The site on this bacterial polyketide cyclase posed a mixed chemical problem: methionine and leucine side chains lay among lysine, glutamate, histidine and arginine. A binder had to cover the nonpolar surface while leaving the charged groups with partners or access to water.

Target sequence: MNDIISANKAIVRDFLETAINQGNFDGAAIHFGPRYVQHNPMIGDGVEGIRKHLSELRRQFPELKAEVKRIAADGDLVVAHVHARRSPADPGLAIVDIFRLEDGKLVEHWEVRQSVPDAAVHGNGMF

Starting nanobody (VHH): QVQLQESGGGLVQPGGSLRLSCAASGTTFYFYAMGWYRQAPGKERELVASITLSGDTKYAESVEGRFTISRDNVKNTLYLQMNSLKPEDTAMYYCRDFETGSWGQGTQVTVSS

A model of the two together, with the target as the first chain:
């Protein structure tokens, strides 16, 4: 139980680091299963969909960084809470990425996003 | 905030062509996916075409083969090339940023016989 959950969380962390922070999609692509079902309506389906999306995103924002703030798992799902910034000066986005894994491979993805605002009603920060 | 400004509308004869532009600017993370909508008098606003950041496109059946959506990601400009225009294409055309749901002010296209 904990071994599979821990392995799945590590796979998601490695995927996000390799694909986004290192800009190395080919190195990250070892994590994809035989298919990859995309639920973000603004990203194309399949491995080629996410490949093209991340490639263009990196071209536009070569300093793009995704920082995992917390990560949890339940069954075959991994949920990562991520602070994404286009550059060091960008307040960025809070992203929740949800991955489903089969046999240690990424096979399905959902995401929810919220802009990091420049004002808040409390002093705790967004993360 | 996101600002969207359409241009390129006008009066054309059936069979003619127009190219619409939408300049996008403002304080958004990035323009992932965008689309063109149109609204004819007395009708609901309808999606005409959409394009993702990486260039994947979709079209309404009524315009497929005649209209081409494209984008310039350096300028953050969205385009709609409209060929073989028909009187049924007469409408106010709006661009939309799908991330924020923001709309432009629209540009009128009138196709008269």
């Amino acid at each position: 139980m904990n071994d599979i959950i821990s392995a799945n969380k590590a796979i998601v962390r490695d995927f996000l680091e390799t694909a986004i922070n290192q800009g190395n999609f080919d190195g990250a692509a070892i994590h994809f299963g035989p298919r990859y079902v995309q639920h973000n309506p603004m990203i194309g389906d399949g491995v080629e969909g996410i490949r093209k999306h991340l490639s263009e995103l990196r071209r536009q924002f070569p300093e793009l960084k995704a920082e995992v703030k917390r990560i949890a798992a339940d069954g075959d799902l991994v949920v990562a809470h991520v602070h994404a910034r286009r550059s060091p000066a960008d307040p960025g986005l809070a992203i929740v990425d949800i991955f489903r894994l089969e046999d240690g491979k990424l096979v399905e993805h959902w995401e929810v996003r919220q802009s990091v605002p420049d004002a808040a009603v409390h002093g705790n920060g967004m993360f | 905030q996101v600002q969207l400004q359409e241009s390129g509308g006008g009066l054309v004869q059936p069979g003619g062509s127009l190219r619409l532009s939408c300049a996008a600017s403002g304080t958004t993370f990035y323009f992932y996916a965008m689309g063109w909508y149109r609204q004819a008098p007395g009708k609901e606003r309808e999606l005409v075409a959409s394009i993702t950041l990486s260039g994947d496109t979709k079209y309404a059946e009524s315009v497929e083969g005649r209209f081409t959506i494209s984008r310039d990601n350096v300028k953050n400009t969205l385009y709609l090339q409209m060929n073989s225009l028909k009187p049924e294409d007469t409408a106010m055309y709006y661009c939309r940023d799908f991330e924020t749901g923001s709309w432009g002010q629209g540009t009128q296209v009138t196709v008269s016989s």

Every structure and binding effect described here was predicted by computation, and none was measured. Residues were numbered sequentially along each chain, without an antibody numbering scheme. At each step a script mutated the best design so far, called the parent.

In the starting model, the binder's CDR1 placed F29 against target residues including R86 and L93, Y30 against L57 and F61, and Y32 against M42, H53 and R113. In CDR2, L53 rested on the target helix at E56 and L57. Binder D56 and E99 formed salt bridges with target K52 and R113, respectively.

## Step 1: T28A, A33V, F98V

Together, T28A, A33V and F98V were predicted to weaken binding. In the parent, T28 made a backbone hydrogen bond with target R86, while A33 lay against target M42 and F98, in CDR3, grazed it. The variant could not be placed reliably, so its contacts offered no explanation.

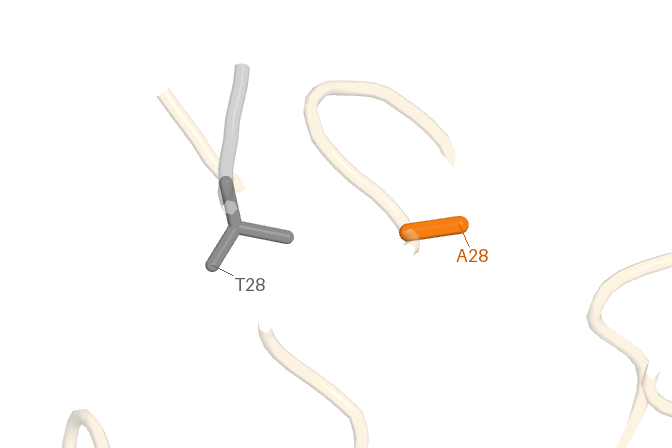
T28A overlaid on the parent's pose, with the old side chain gray and the new one orange; target residues, blue in other close-ups, were too distant to draw. In every panel, a dashed line is a polar contact in that particular model; some don't hold up in repeat predictions, and the text doesn't count them.

## Step 2: Y30F, Y32K, D56N

Combining Y30F, Y32K and D56N gave a predicted loss. No dependable binding geometry emerged. Y30F removed a hydroxyl near target L57, Y32K put a positive charge where tyrosine had hydrogen-bonded to target R113, and D56N neutralized the partner of target K52. Either charge change could have been unfavorable.

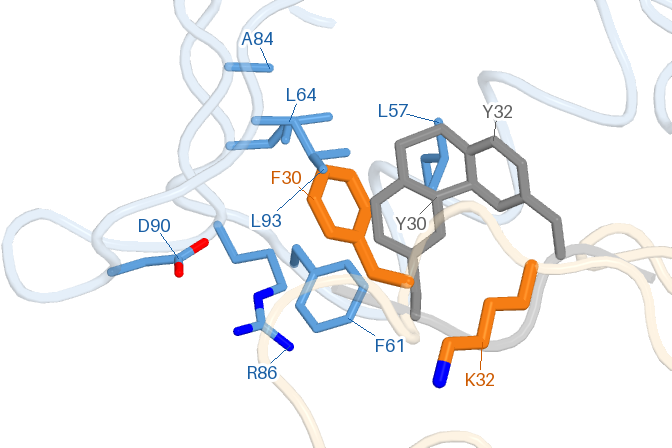
Y30F and Y32K, with target L57, F61, L64, R86 and L93.

## Step 3: L53P

The L53P variant was predicted to bind more weakly. Leucine had covered target E56 and L57, and with proline the pose became uncertain. Proline offers less reach and restricts the backbone, either of which might have disturbed CDR2.

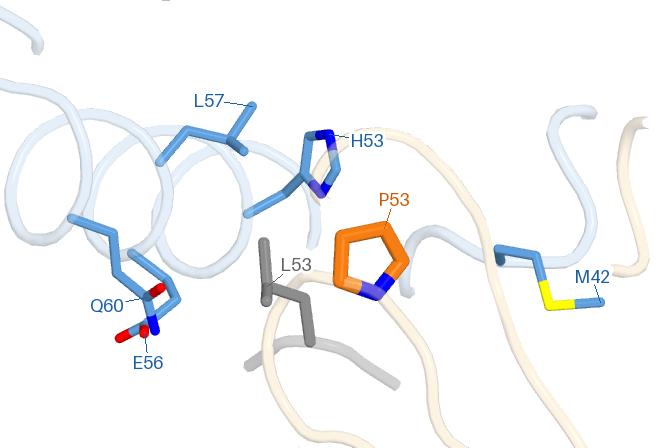
L53P, with target H53, E56, L57 and Q60.

## Step 4: L53T

L53T was also expected to make a weaker binder. It too left the complex poorly defined. Threonine lacks proline's ring constraint, so the two results suggested a shared cause: removal of the longer nonpolar side chain that reached target E56 and L57.

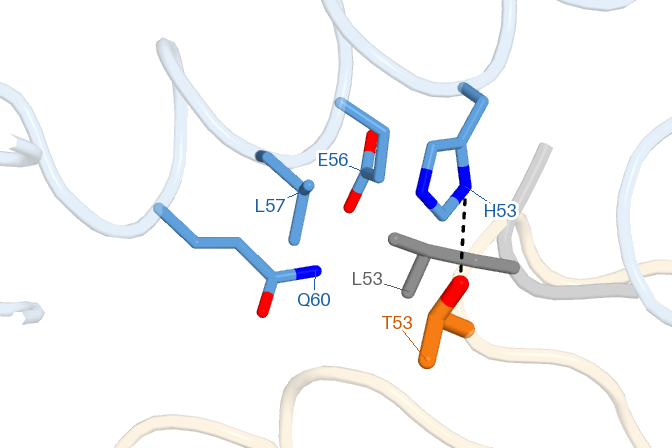
L53T, with target H53, E56, L57 and Q60.

## Step 5: F29V, D56E, E99M

A predicted loss followed F29V, D56E and E99M, leaving the starting design as parent. Valine replaced the ring against target R86 and L93, glutamate lengthened the partner of target K52, and methionine removed the charge paired with target R113. No reliable pose was available to distinguish these effects.

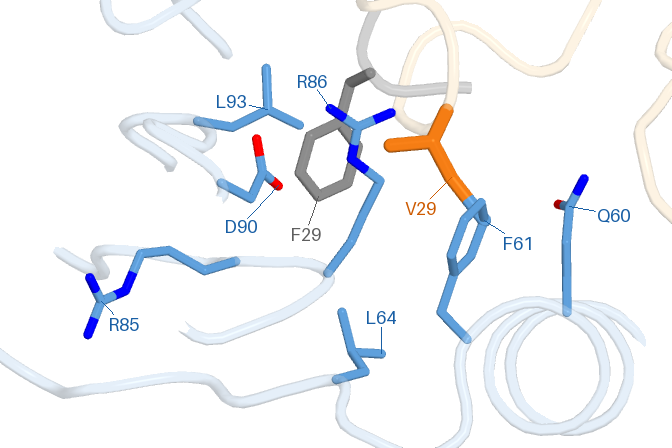
F29V, with target F61, L64, R85, R86 and L93.

## Step 6: Y30W

Y30W was predicted to strengthen binding and was carried forward. Tyrosine had touched target L57 and F61. Tryptophan kept L57, left F61, and extended to L64, A84, R85, R86, G92 and L93. Binder F29 gave up its packing against R86 and L93, while binder T27 gained a backbone hydrogen bond with R86. The larger indole apparently spanned the gap between the target's helix and strands better than tyrosine had.

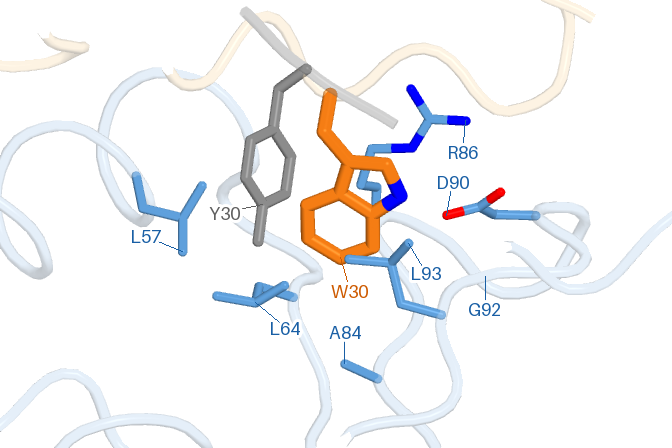
Y30W, with target L57, L64, A84, R86, G92 and L93.

## Step 7: Y32R, A33P, T52I, D56K

The variant with Y32R, A33P, T52I and D56K was predicted to bind far more weakly. Its position on the target was unresolved. Y32R introduced positive charge near target R113, and D56K reversed the charge facing target K52, making repulsion plausible. The proline and isoleucine, both at positions beside target M42, may also have contributed.

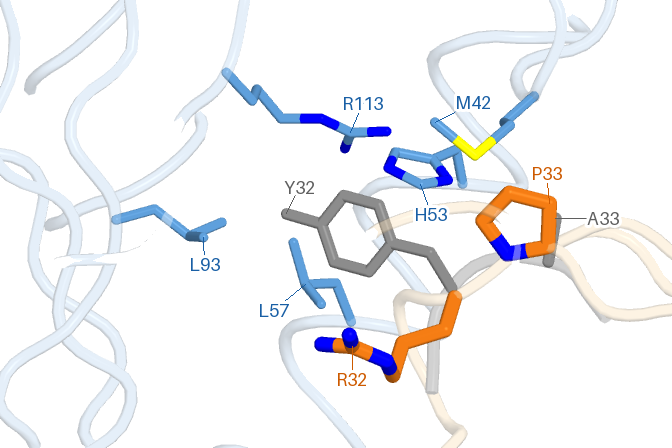
Y32R and A33P overlaid on the parent's pose, with target M42, H53, L57 and R113.

## Step 8: F29S, Y32L, A33G, T52V

F29S, Y32L, A33G and T52V produced a large predicted gain, and this variant became the parent. L32 retained tyrosine's contacts with target H53 and R113 and exchanged L57 for M42. V52 settled against M42, which threonine had only brushed, while G33 largely withdrew from it. S29 barely reached target R86, with which F29 had made a backbone hydrogen bond, and W30 lost contact with target G92.

Smaller CDR1 side chains may have allowed a better fit around M42, but no mutation could be credited individually.

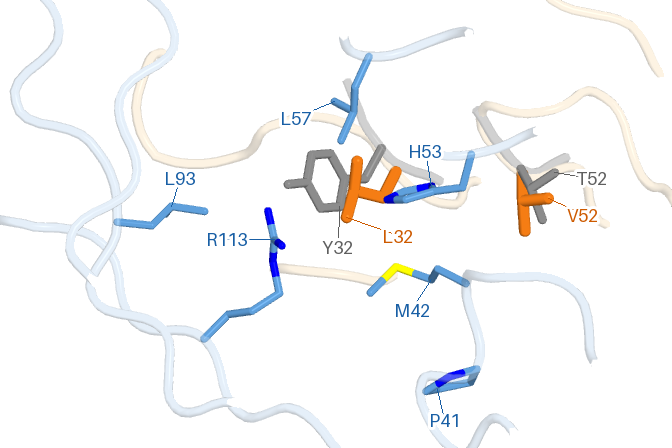
Y32L and T52V, with target P41, M42, H53, L57 and R113.

## Step 9: S29T, W30Y, G33E, S54F

Binding was predicted to weaken greatly with S29T, W30Y, G33E and S54F. The model gave no trustworthy pose. Returning to tyrosine undid the mutation favored in step 6 and probably contributed. The other changes added branching near target R86, charge beside nonpolar M42, and bulk beside K52.

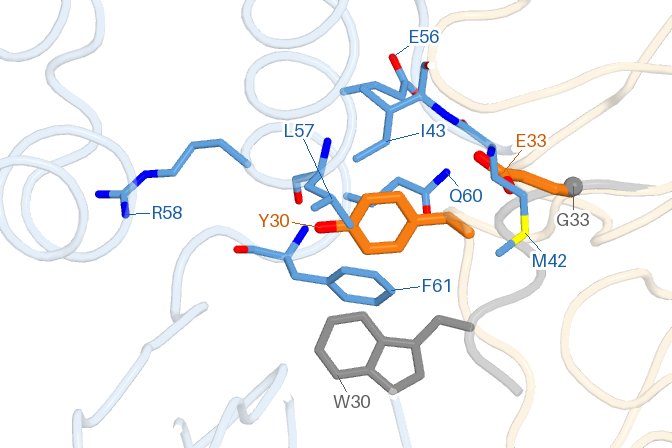
W30Y and G33E overlaid on the parent's pose, with target M42, I43, E56, L57 and F61.

## Step 10: L32V, S54D, D56S

L32V, S54D and D56S brought a large predicted loss. The shorter V32 kept target M42 but no longer reached H53 or R113. S56 lost the salt bridge to target K52, and D54 touched that lysine without forming a replacement. Neither the relocated negative charge nor new packing of binder F98 on M42 appeared to compensate.

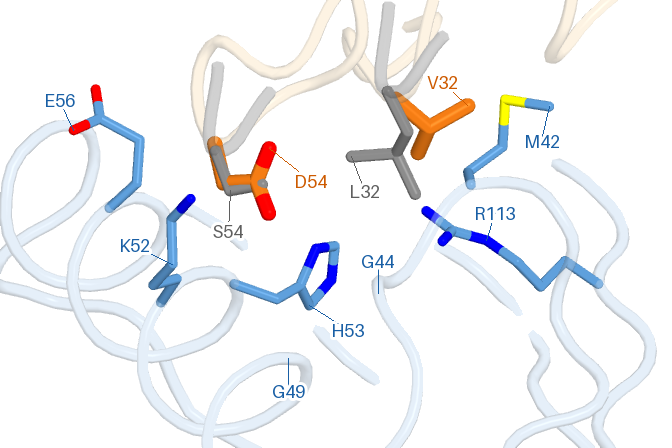
L32V and S54D, with target M42, K52, H53 and R113.

## Step 11: W30I

W30I alone was expected to yield a much weaker binder. Isoleucine retained target R86 and L93 but lost L57, L64, A84 and R85. Elsewhere, target H53 traded binder L32 for L53, binder T28 lost packing against target S115, and binder F98 gained it against M42. Hydrophobicity alone seemed insufficient at position 30 without the indole's breadth.

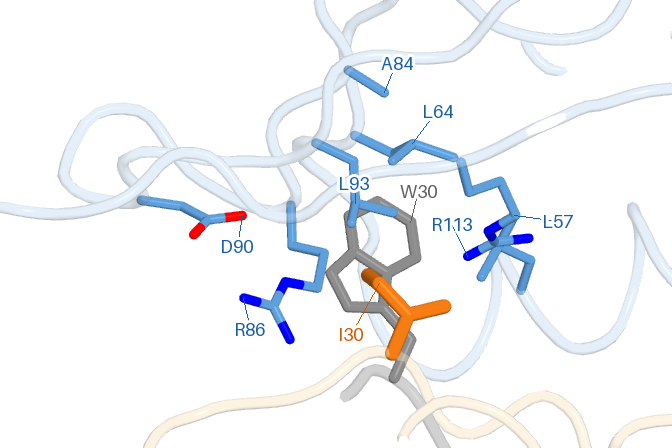
W30I, with target L57, L64, A84, R86 and L93.

## Step 12: V52T, F98L, G101L

With V52T, F98L and G101L, the nanobody was predicted to bind more tightly and became the parent. L98 packed against target M42, which phenylalanine had scarcely touched, and the restored T52 kept its contact there. Position 101 had no persistent target contact before or after. Binder T28 and N73 lost packing against target S115 and Q60, respectively.

Better coverage of M42 by L98 was a plausible explanation, although it was not isolated. Valine at position 52 appeared dispensable in this setting.

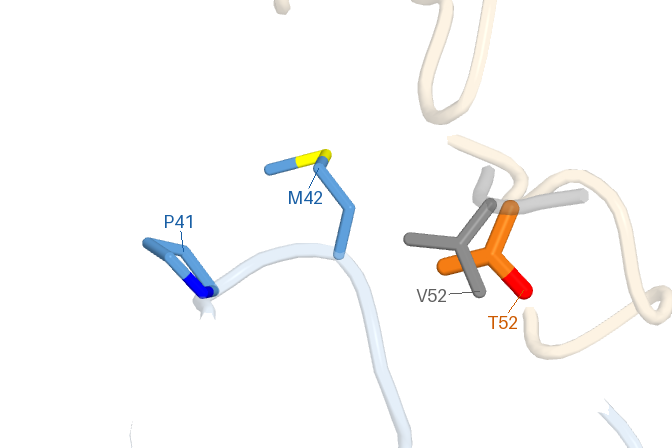
V52T, with target P41 and M42.

## Step 13: W30F, L53P, D56E, L98G

W30F, L53P, D56E and L98G were predicted to weaken binding sharply. No well-defined complex resulted. The set shrank the ring at position 30, removed the leucines resting on the target helix and M42, and lengthened the acid facing target K52. Only L53P had been tried alone, also with a predicted loss.

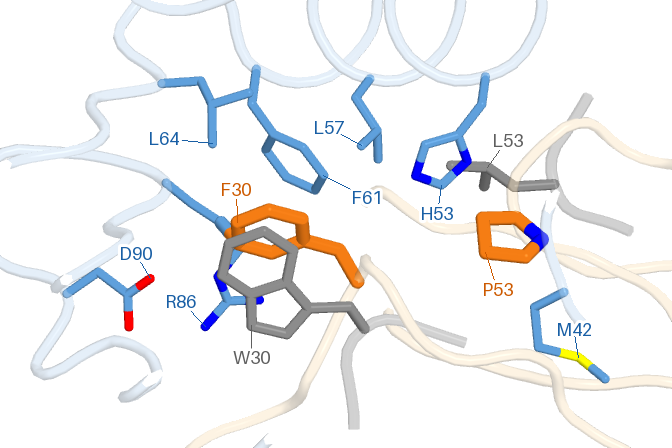
W30F and L53P, with target H53, L57, F61, L64 and R86.

## Step 14: W30E

The single mutation W30E caused a large predicted loss. Glutamate kept target R86 and L93 and formed a salt bridge with R113, but, like isoleucine, gave up L57, L64, A84 and R85. Binder N73 exchanged its backbone hydrogen bond with target Q60 for packing. The new ion pair apparently could not replace broad aromatic contact.

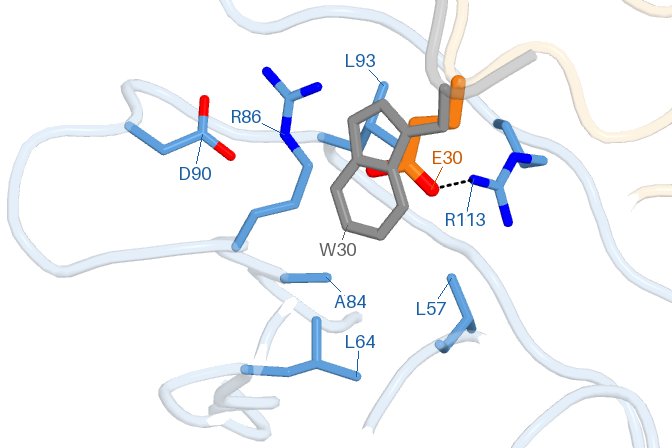
W30E, with target L57, L64, R86, L93 and R113.

## Step 15: T28Y, S29D, S54E, D56Y

The T28Y, S29D, S54E and D56Y variant was expected to be a far weaker binder. Yet Y28 spread over target P91 and S115 through D118, hydrogen-bonding to D118, and E54 hydrogen-bonded to target H53 and the G44 backbone. D29 stayed at the fringe of target R86, while Y56 touched G44 in place of the K52 salt bridge. Losing that bridge, or stripping water from the new polar groups, may have outweighed the added contacts.

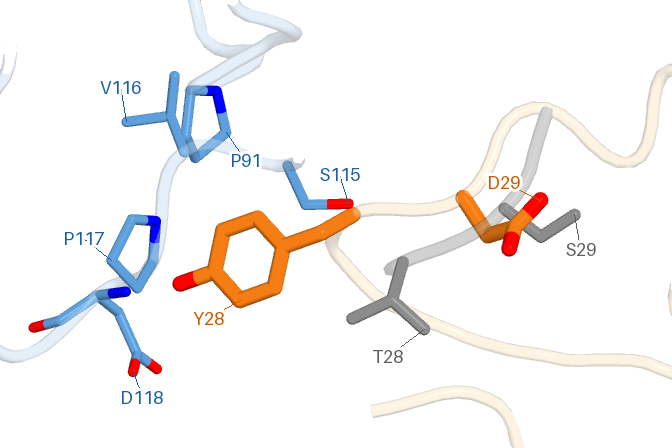
T28Y and S29D, with target P91, S115, V116, P117 and D118.

## Step 16: L32V, L53Y, S54E

Much weaker binding was predicted for L32V, L53Y and S54E. The mutations shortened the side chain that had reached target H53 and R113, put a bulky ring at the E56 and L57 contact, and added an acid near K52. Poorer shape matching was possible, but the pose was too uncertain to show it.

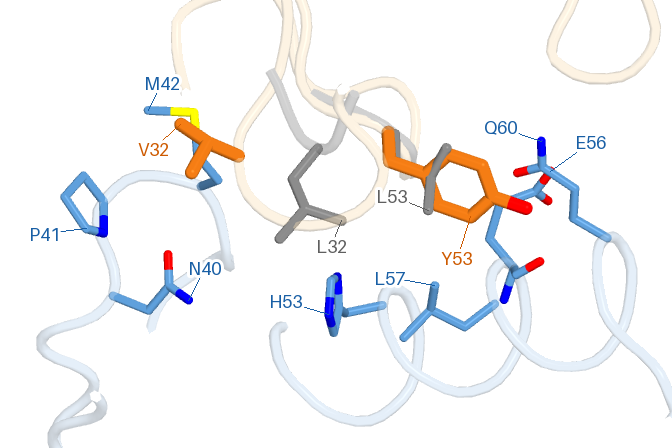
L53Y and L32V overlaid on the parent's pose, with target M42, H53, E56 and L57.

## Step 17: S29N, L32M, S54R

S29N, L32M and S54R led to a large predicted loss. The variant had no reliable placement. Arginine at position 54 might have repelled target K52, and flexible methionine might have fitted less well than leucine among target M42, H53 and R113. S29 had offered little direct contact to lose.

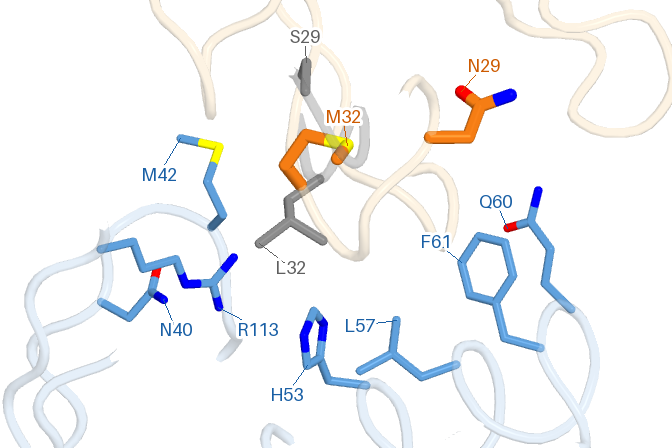
L32M and S29N, with target M42, H53, L57, F61 and R113.

## Step 18: T28S, L32W, S54Y, D56V

The combination of T28S, L32W, S54Y and D56V was predicted to bind far more weakly. S28 preserved the backbone hydrogen bond with target S115, and W32 added target L57 to leucine's contacts. Y54 gained target H53 and E56 and a hydrogen bond to the G44 backbone, but V56 lost the K52 salt bridge. As in step 15, wider contact apparently failed to offset the missing ion pair or the cost of accommodating larger residues.

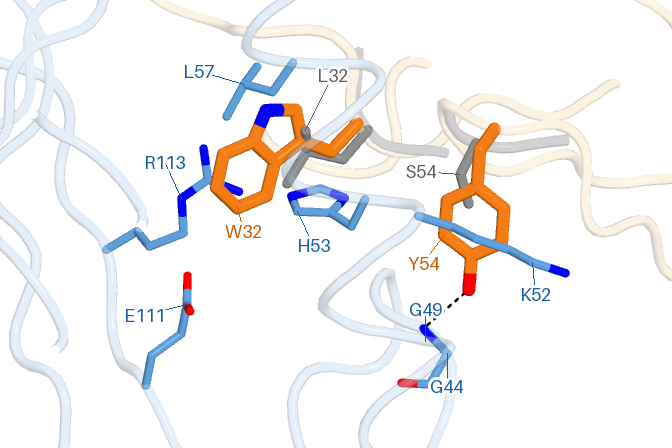
L32W and S54Y, with target G44, K52, H53, L57 and R113.

## The best design and what the predictions favored

The step 12 variant was the best overall and was predicted to bind far more tightly than the start, with a confidently modelled interface. It carried F29S, Y30W, Y32L, A33G, F98L and G101L, while position 52 had returned to threonine.

Final sequence: QVQLQESGGGLVQPGGSLRLSCAASGTTSWFLGMGWYRQAPGKERELVASITLSGDTKYAESVEGRFTISRDNVKNTLYLQMNSLKPEDTAMYYCRDLETLSWGQGTQVTVSS

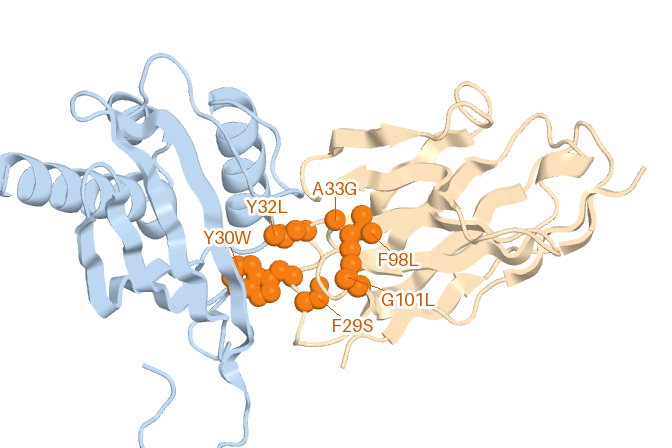
The final complex, with the target pale blue, the binder pale orange, and side chains that differed from the start as orange spheres.

The predictions most clearly favored tryptophan at binder position 30, spanning target L57, L64, A84 to R86 and L93, and leucine at position 53, against target E56 and L57. Single mutations supported both. Combined mutations favored leucines at 32 and 98, which joined T52 around target M42, and small residues at 29, 33 and 54.

Around this core, the favored design kept D56 and E99 paired with target K52 and R113, although neither acid was mutated alone. Binder T28 hydrogen-bonded to target S115, and framework N73 to target E56 and Q60. The predictions argued against shrinking positions 30 or 53 and, less directly, against removing the acids, placing positive charge opposite K52 or R113, or adding bulk merely to touch more of the target.